Student: What surface of the target does this minibinder cover?

Tutor: The target is a bacterial transcriptional regulator of the PadR-like family. The binder covers a helical patch bearing aromatic side chains and a neighbouring, positively charged loop. All structures and outcomes here come from computation, not experiment.

Student: The target's sequence is: MSLAHALLTSLLEQPSSGYELARRFDKSIGHFWQATHQQIYRELGRMEKAGWIRSDANPDAGRTRKRSYSVLPTGRDELMRWAAEASPLPELRDEFMVRLRADAVTGPLGLLPELDRRRALHADKLRAYRAIEARDFPAEVEPTRQRRIHHLILKAGIQYEQGWIAWYDEAIGVLGE

The binder starts as: PEPSEDELASIYELAFEKLENVGPDVSDEDIQAAKDYFIENGFEEFFQEDDALLYKVVYDLTR

Here is the predicted structure of the unmutated complex.
Amino acid sequence: MSLAHALLTSLLEQPSSGYELARRFDKSIGHFWQATHQQIYRELGRMEKAGWIRSDANPDAGRTRKRSYSVLPTGRDELMRWAAEASPLPELRDEFMVRLRADAVTGPLGLLPELDRRRALHADKLRAYRAIEARDFPAEVEPTRQRRIHHLILKAGIQYEQGWIAWYDEAIGVLGE
Amino acid sequence: PEPSEDELASIYELAFEKLENVGPDVSDEDIQAAKDYFIENGFEEFFQEDDALLYKVVYDLTR
């Protein structure tokens, strides 16, 4: 997923300034895609030059002259074109798997402390995701389709961390024997 | 004083205009130019007592 397509999606949800987009990236999109303020502003400039978005200055209300970005038809078309592309699955590329192969061939390399540390990192992330779930997806209101999809995206993160925790538990058991 | 969200959005846009081509090794001259630009555009009150906001905005846009 490119930054431009994440910004198009976020601007379709709500027309916004670059500052407001950066704030939203910190709070929600940043769990799956990280970007600095500088990256966001530079990307917005490229998207405007490409004709995908336009900016409007605020009405003259004294000194507050923030630019608000909104998506143009060509930007919506680009998001639709990109969303229809087939893409490969993410590949597992973790150097720790090579350490495990090394331990297997050389004999024990003392990997248990690192396994414990890595498991704890995944547990911390799962805890953070569960806190977001409790805050943003309470069960007392029937959700819109959009809320259901946002919850589904969070559940992908939850399942991912749960899977790693289960794998690390097994690895710790295997190497601790 | 604490700026509103709209005032922050304006300040960040002004900062980007001044700093978009400045690398992560920000000079004192670049920082002062940004401060002067904020003052010229009516945001003086947020930059008089200390430079905490100034450095935060500058570093958000250069690092």

Binder Asp60, in helix 3, rests against target His37. Is the Asp60→Tyr variant predicted to be a weaker or stronger partner?

Tutor: Weaker, it appears, and it has no reliable modelled pose. The bulky ring may fit poorly there, or the lost acid may matter.

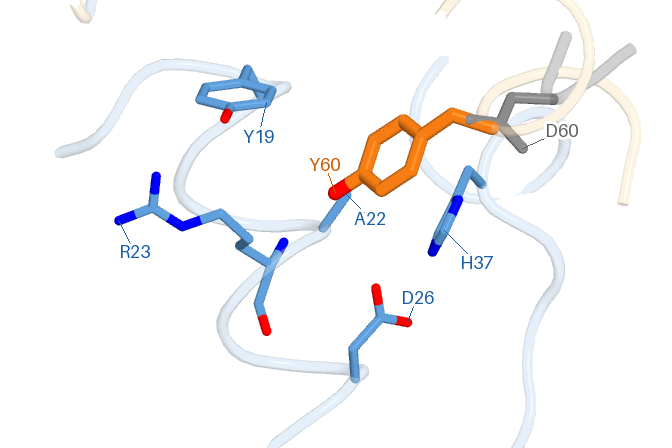
Asp60→Tyr near target Tyr19, Arg23 and His37, with the old side chain gray, the new one orange and target residues blue. Throughout, dashed lines are the polar contacts of just the one model drawn; only those that persist from model to model count as bonds in the text.

Student: Binder Tyr12, in helix 1, lies against target Tyr19 and His37. Does Tyr12→Lys weaken binding?

Tutor: Yes, predicted binding is far weaker, and the binder's placement becomes uncertain. Lysine probably cannot replace the broad face that tyrosine offers those rings.

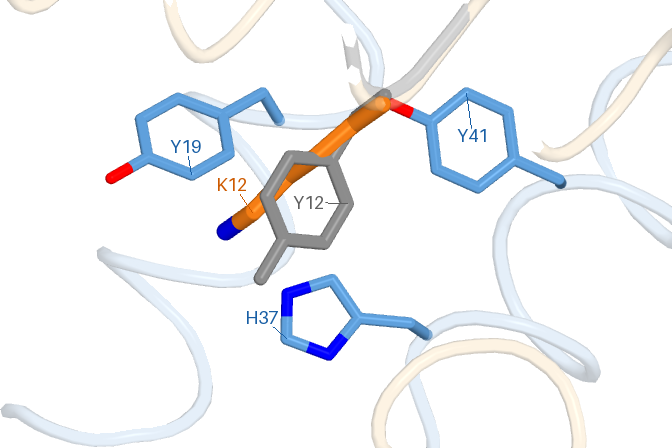
Tyr12→Lys, laid onto the earlier pose, with target Tyr19, His37 and Tyr41.

Student: Binder Glu5, in helix 1, forms a salt bridge with target Arg23. Is Glu5→Arg better, worse or the same as the running best?

Tutor: Far worse in the prediction, with no trustworthy pose. Reversing the charge likely turns attraction into repulsion.

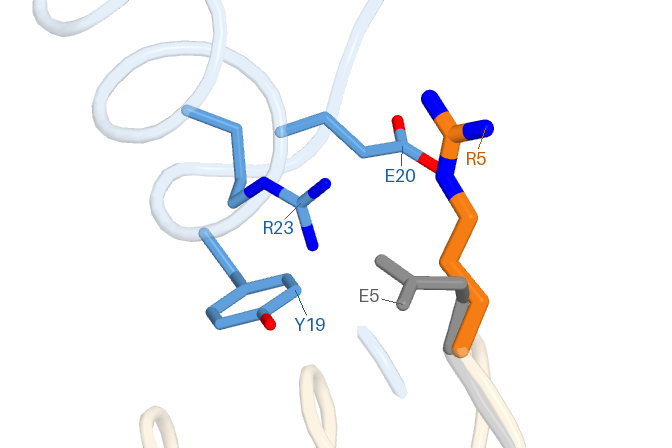
Glu5→Arg, laid onto the earlier pose, with target Tyr19, Glu20 and Arg23.

Student: Next door, binder Asp6 touches target Thr64 and pairs with Lys66, but sits near the target's like-charged Glu20. Is Asp6→Trp favourable or unfavourable?

Tutor: Strongly unfavourable for computed binding, and no dependable arrangement emerges. Losing the salt bridge and adding bulk probably outweigh any relief from repulsion.

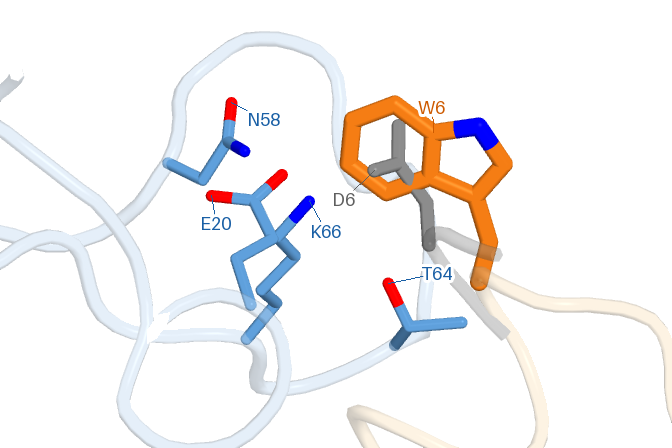
Asp6→Trp with target Glu20, Asn58, Thr64 and Lys66.

Student: Back at binder Glu5, the partner of target Arg23, does Glu5→Lys give a weaker or stronger binder?

Tutor: Weaker, by the prediction, though the drop is smaller than with arginine. The pose is again unresolved. Both positive replacements lose ground, suggesting that the acid matters.

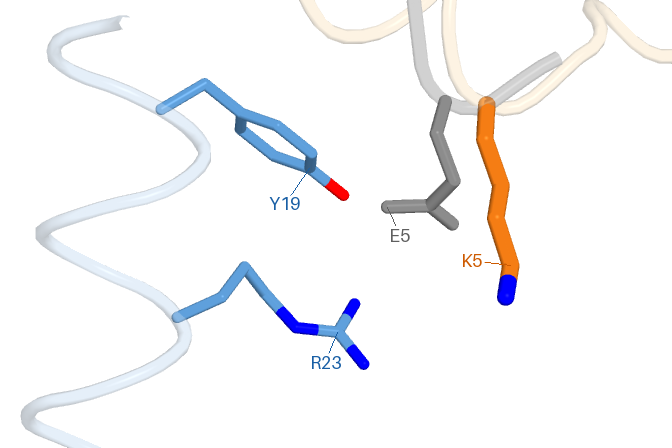
Glu5→Lys with target Tyr19 and Arg23.

Student: Binder Val22, in a loop, only grazes target Gln38. Does Val22→His weaken binding?

Tutor: No, predicted binding is about unchanged. Binder His22 and Glu20 gain backbone hydrogen bonds to target Gln38, while binder Asp6 loses touch with target Thr64. This side chain seems peripheral, and the starting design remains the running best.

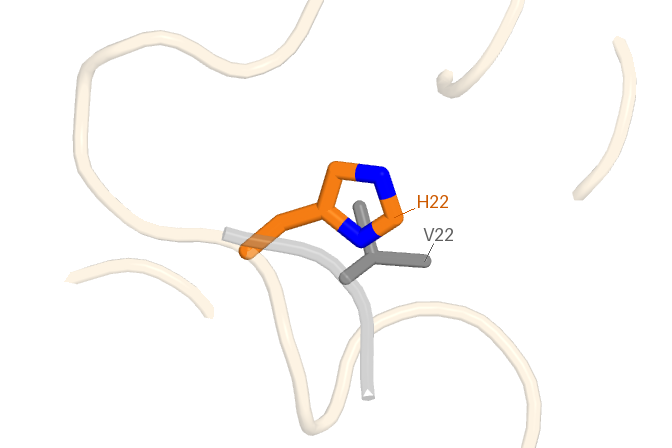
Val22→His, with no target residue near enough to draw.

Student: Binder Phe16, in helix 1, leans on target Tyr41 and Arg42. Is Phe16→Trp better, worse or the same?

Tutor: Better, as modelled, and it becomes the running best. Tryptophan keeps those neighbours and reaches target Gln38, so its larger ring probably covers the patch more fully. Elsewhere, binder Glu5 gains a hydrogen bond to target Tyr19. Binder Glu13 forms a salt bridge with target Arg67, giving up its hydrogen bond to that residue's backbone and its contact with target Lys66.

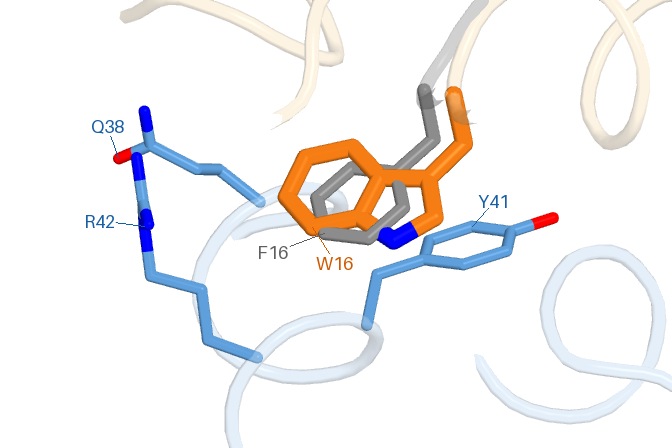
Phe16→Trp with target Gln38, Tyr41 and Arg42.

Student: With binder Trp16 spanning target Gln38, Tyr41 and Arg42, is Trp16→Ile favourable or unfavourable?

Tutor: Very unfavourable in the prediction, which cannot place the binder with confidence. A smaller, branched side chain probably cannot cover what an aromatic ring does.

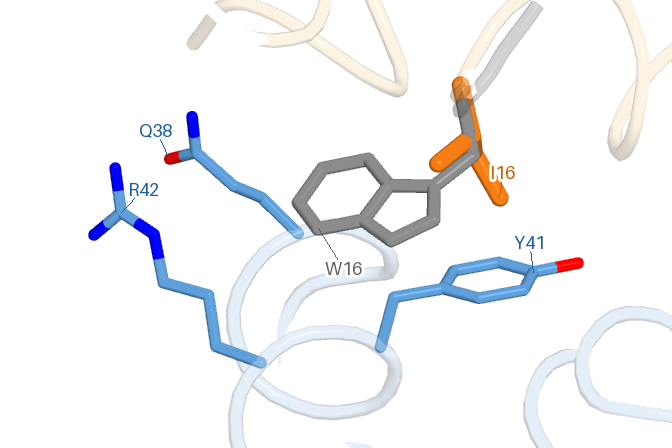
Trp16→Ile with target Gln38, Tyr41 and Arg42.

Student: Binder Leu8, in helix 1, touches target Tyr19. Is the Leu8→Ile variant a weaker or stronger partner?

Tutor: Apparently neither, as computed. Isoleucine still meets that ring, so either hydrophobic shape seems to serve. Binder Ser10 gains a hydrogen bond to the backbone of target Lys66, while binder Glu5 loses its bond to target Tyr19. Leucine stays.

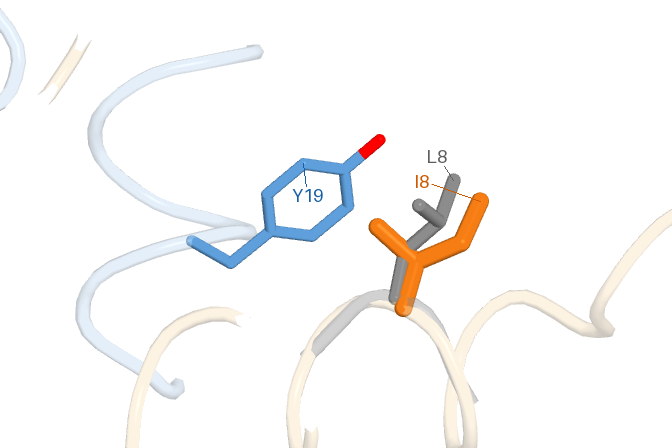
Leu8→Ile with target Tyr19.

Student: Binder Glu13, also in helix 1, lies against target Arg67 in a salt bridge. Does Glu13→Asp weaken binding?

Tutor: No, predicted binding is stronger, and this mutation joins Trp16 in the running best. Aspartate trades the salt bridge for hydrogen bonds to target Tyr41 and the backbone of Arg67. The shorter side chain seems to hold its acid where it can link the target's helix and loop.

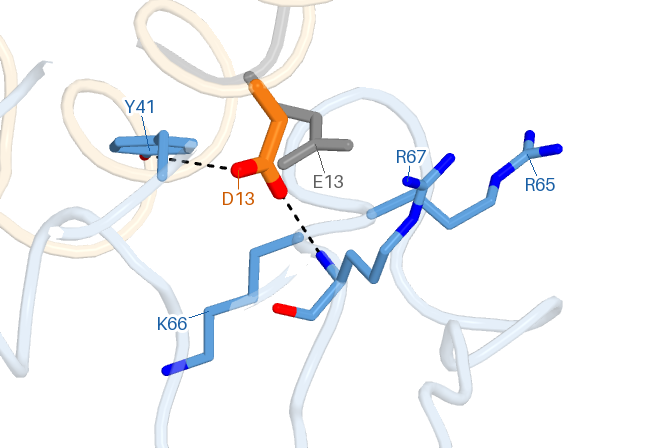
Glu13→Asp with target Tyr41, Arg65, Lys66 and Arg67.

Student: Binder Phe43, in a loop, sits against target Arg63. Is Phe43→Met better, worse or the same as the running best?

Tutor: About the same in the prediction, so phenylalanine stays. Methionine keeps the contact, although binder Gly42 loses its backbone hydrogen bond to that arginine. A ring seems optional here.

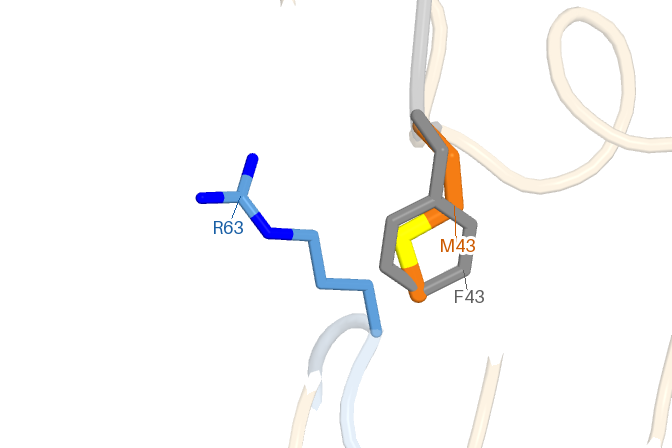
Phe43→Met with target Arg63.

Student: Binder Asp60 touches target His37 and now shares a backbone-to-backbone hydrogen bond with target Gln38. Is Asp60→Glu favourable or unfavourable?

Tutor: Neither; the computed effect looks neutral, and aspartate stays. Glutamate preserves both interactions. Given the tyrosine result, this position may tolerate a longer acid more readily than a large neutral ring.

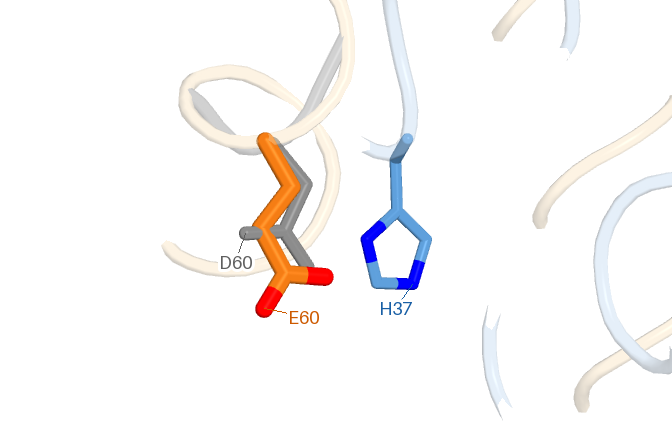
Asp60→Glu with target His37.

Student: Binder Asn41, in helix 2, just brushes target Arg63. Is the Asn41→Arg variant a weaker or stronger partner?

Tutor: Neither, by the prediction, and it is not carried forward. The new arginine approaches the like-charged target Arg65, while binder Ser10 gains a hydrogen bond to the backbone of target Thr64. These effects may be small or may cancel.

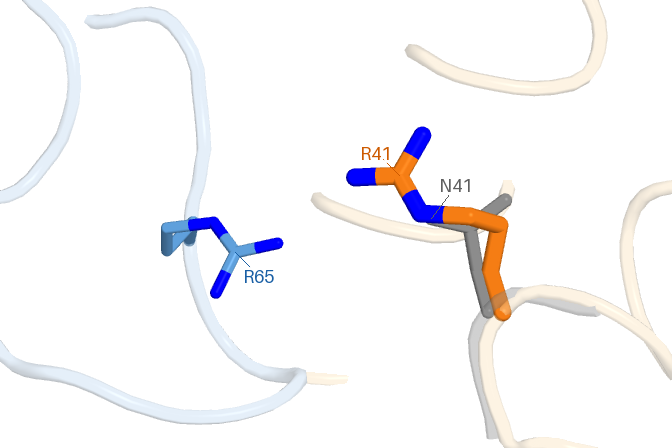
Asn41→Arg with target Arg65.

Student: Binder Ala9, in helix 1, nestles against target Tyr19 and Lys66. Does Ala9→Glu weaken binding?

Tutor: Yes, modelled binding is much weaker. Glutamate keeps those contacts and hydrogen-bonds to target Ser17, but presses against the target's acidic Glu20, which binder Asp6 no longer approaches. Repulsion or crowding could be responsible.

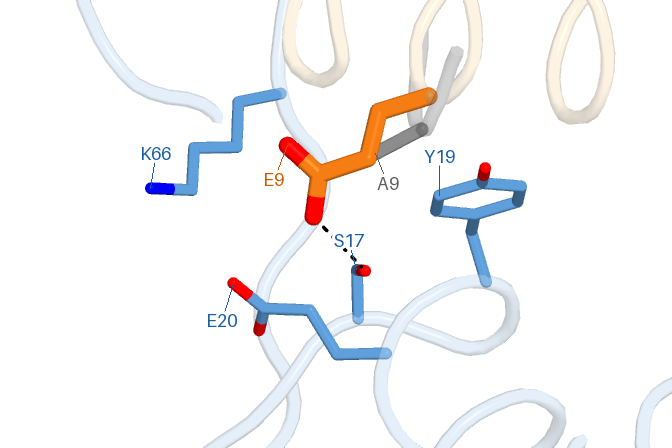
Ala9→Glu with target Ser17, Tyr19, Glu20 and Lys66.

Student: For that same alanine beside target Tyr19 and Lys66, is Ala9→Gln better, worse or the same as the running best?

Tutor: Far worse, as predicted. Glutamine keeps those neighbours and hydrogen-bonds to target Glu20. Binder Asp6 again ends up away from that acid, and binder Leu61 loses its backbone hydrogen bond to target Gln38. Since a neutral side chain also fares badly, size is the likelier shared problem. New hydrogen bonds need not compensate for a disturbed fit.

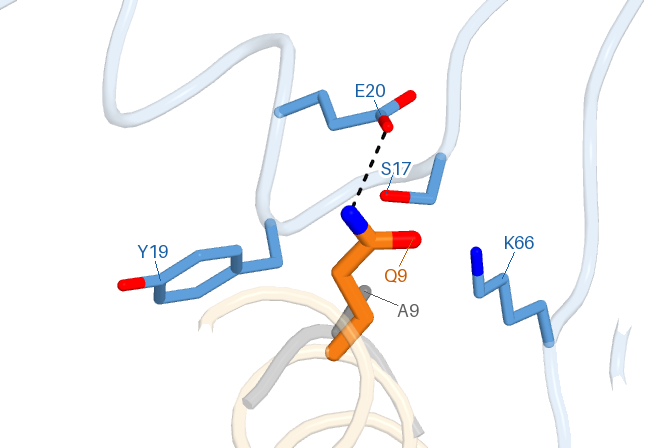
Ala9→Gln with target Ser17, Tyr19, Glu20 and Lys66.

Student: Binder Glu7, in helix 1, forms a salt bridge with target Arg63 and touches Thr64. Is Glu7→Asp favourable or unfavourable?

Tutor: Neither; it is predicted to be about neutral, and glutamate stays. Aspartate makes no persistent contact with the target, so the contacts do not explain the tolerance.

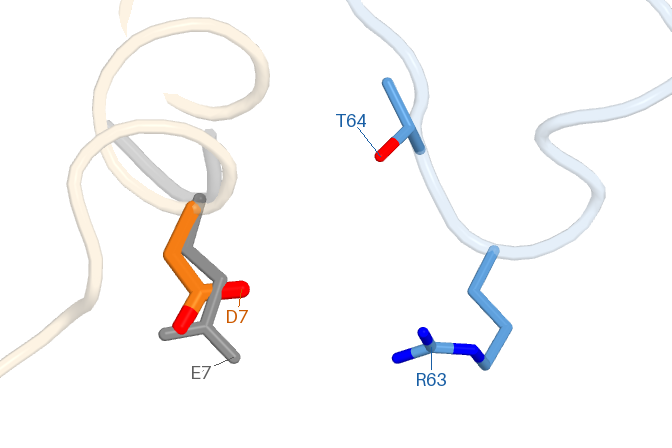
Glu7→Asp with target Arg63 and Thr64.

Student: Which design comes out best overall?

Tutor: The one carrying Phe16→Trp and Glu13→Asp. It has a confidently modelled interface and is predicted to bind far better than the start.

Its sequence is: PEPSEDELASIYDLAWEKLENVGPDVSDEDIQAAKDYFIENGFEEFFQEDDALLYKVVYDLTR

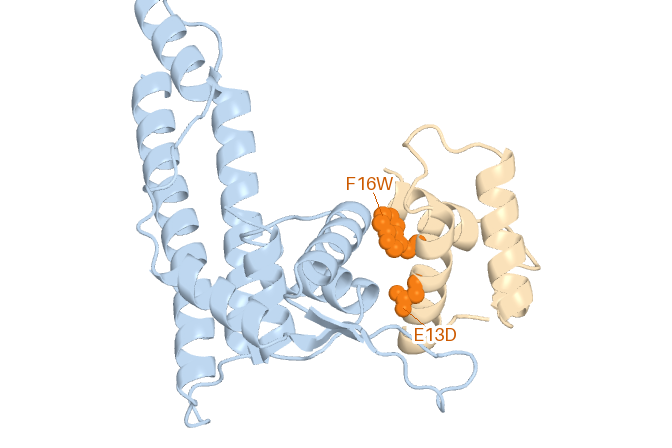
The final complex, with the target pale blue, the binder pale orange and the side chains from Phe16→Trp and Glu13→Asp as orange spheres.

Student: So what does this target want from a binder?

Tutor: The predictions favour an interface carried mainly by binder helix 1. They favour tryptophan at position 16 over target Gln38, Tyr41 and Arg42, tyrosine at 12 against target Tyr19 and His37, and a small alanine at 9. They also favour acids at 5 and 6, facing target Arg23 and Lys66, and the short aspartate at 13, reaching target Tyr41 and the Arg67 backbone.

There is more latitude elsewhere in the binder: either acid serves at 7 and 60, a similar hydrophobic residue serves at 8 and 43, and the mutations at 22 and 41 make little difference. The predictions argue against positive charge at 5, lysine at 12, isoleucine at 16, longer side chains at 9, and bulky aromatics in place of the acids at 6 and 60.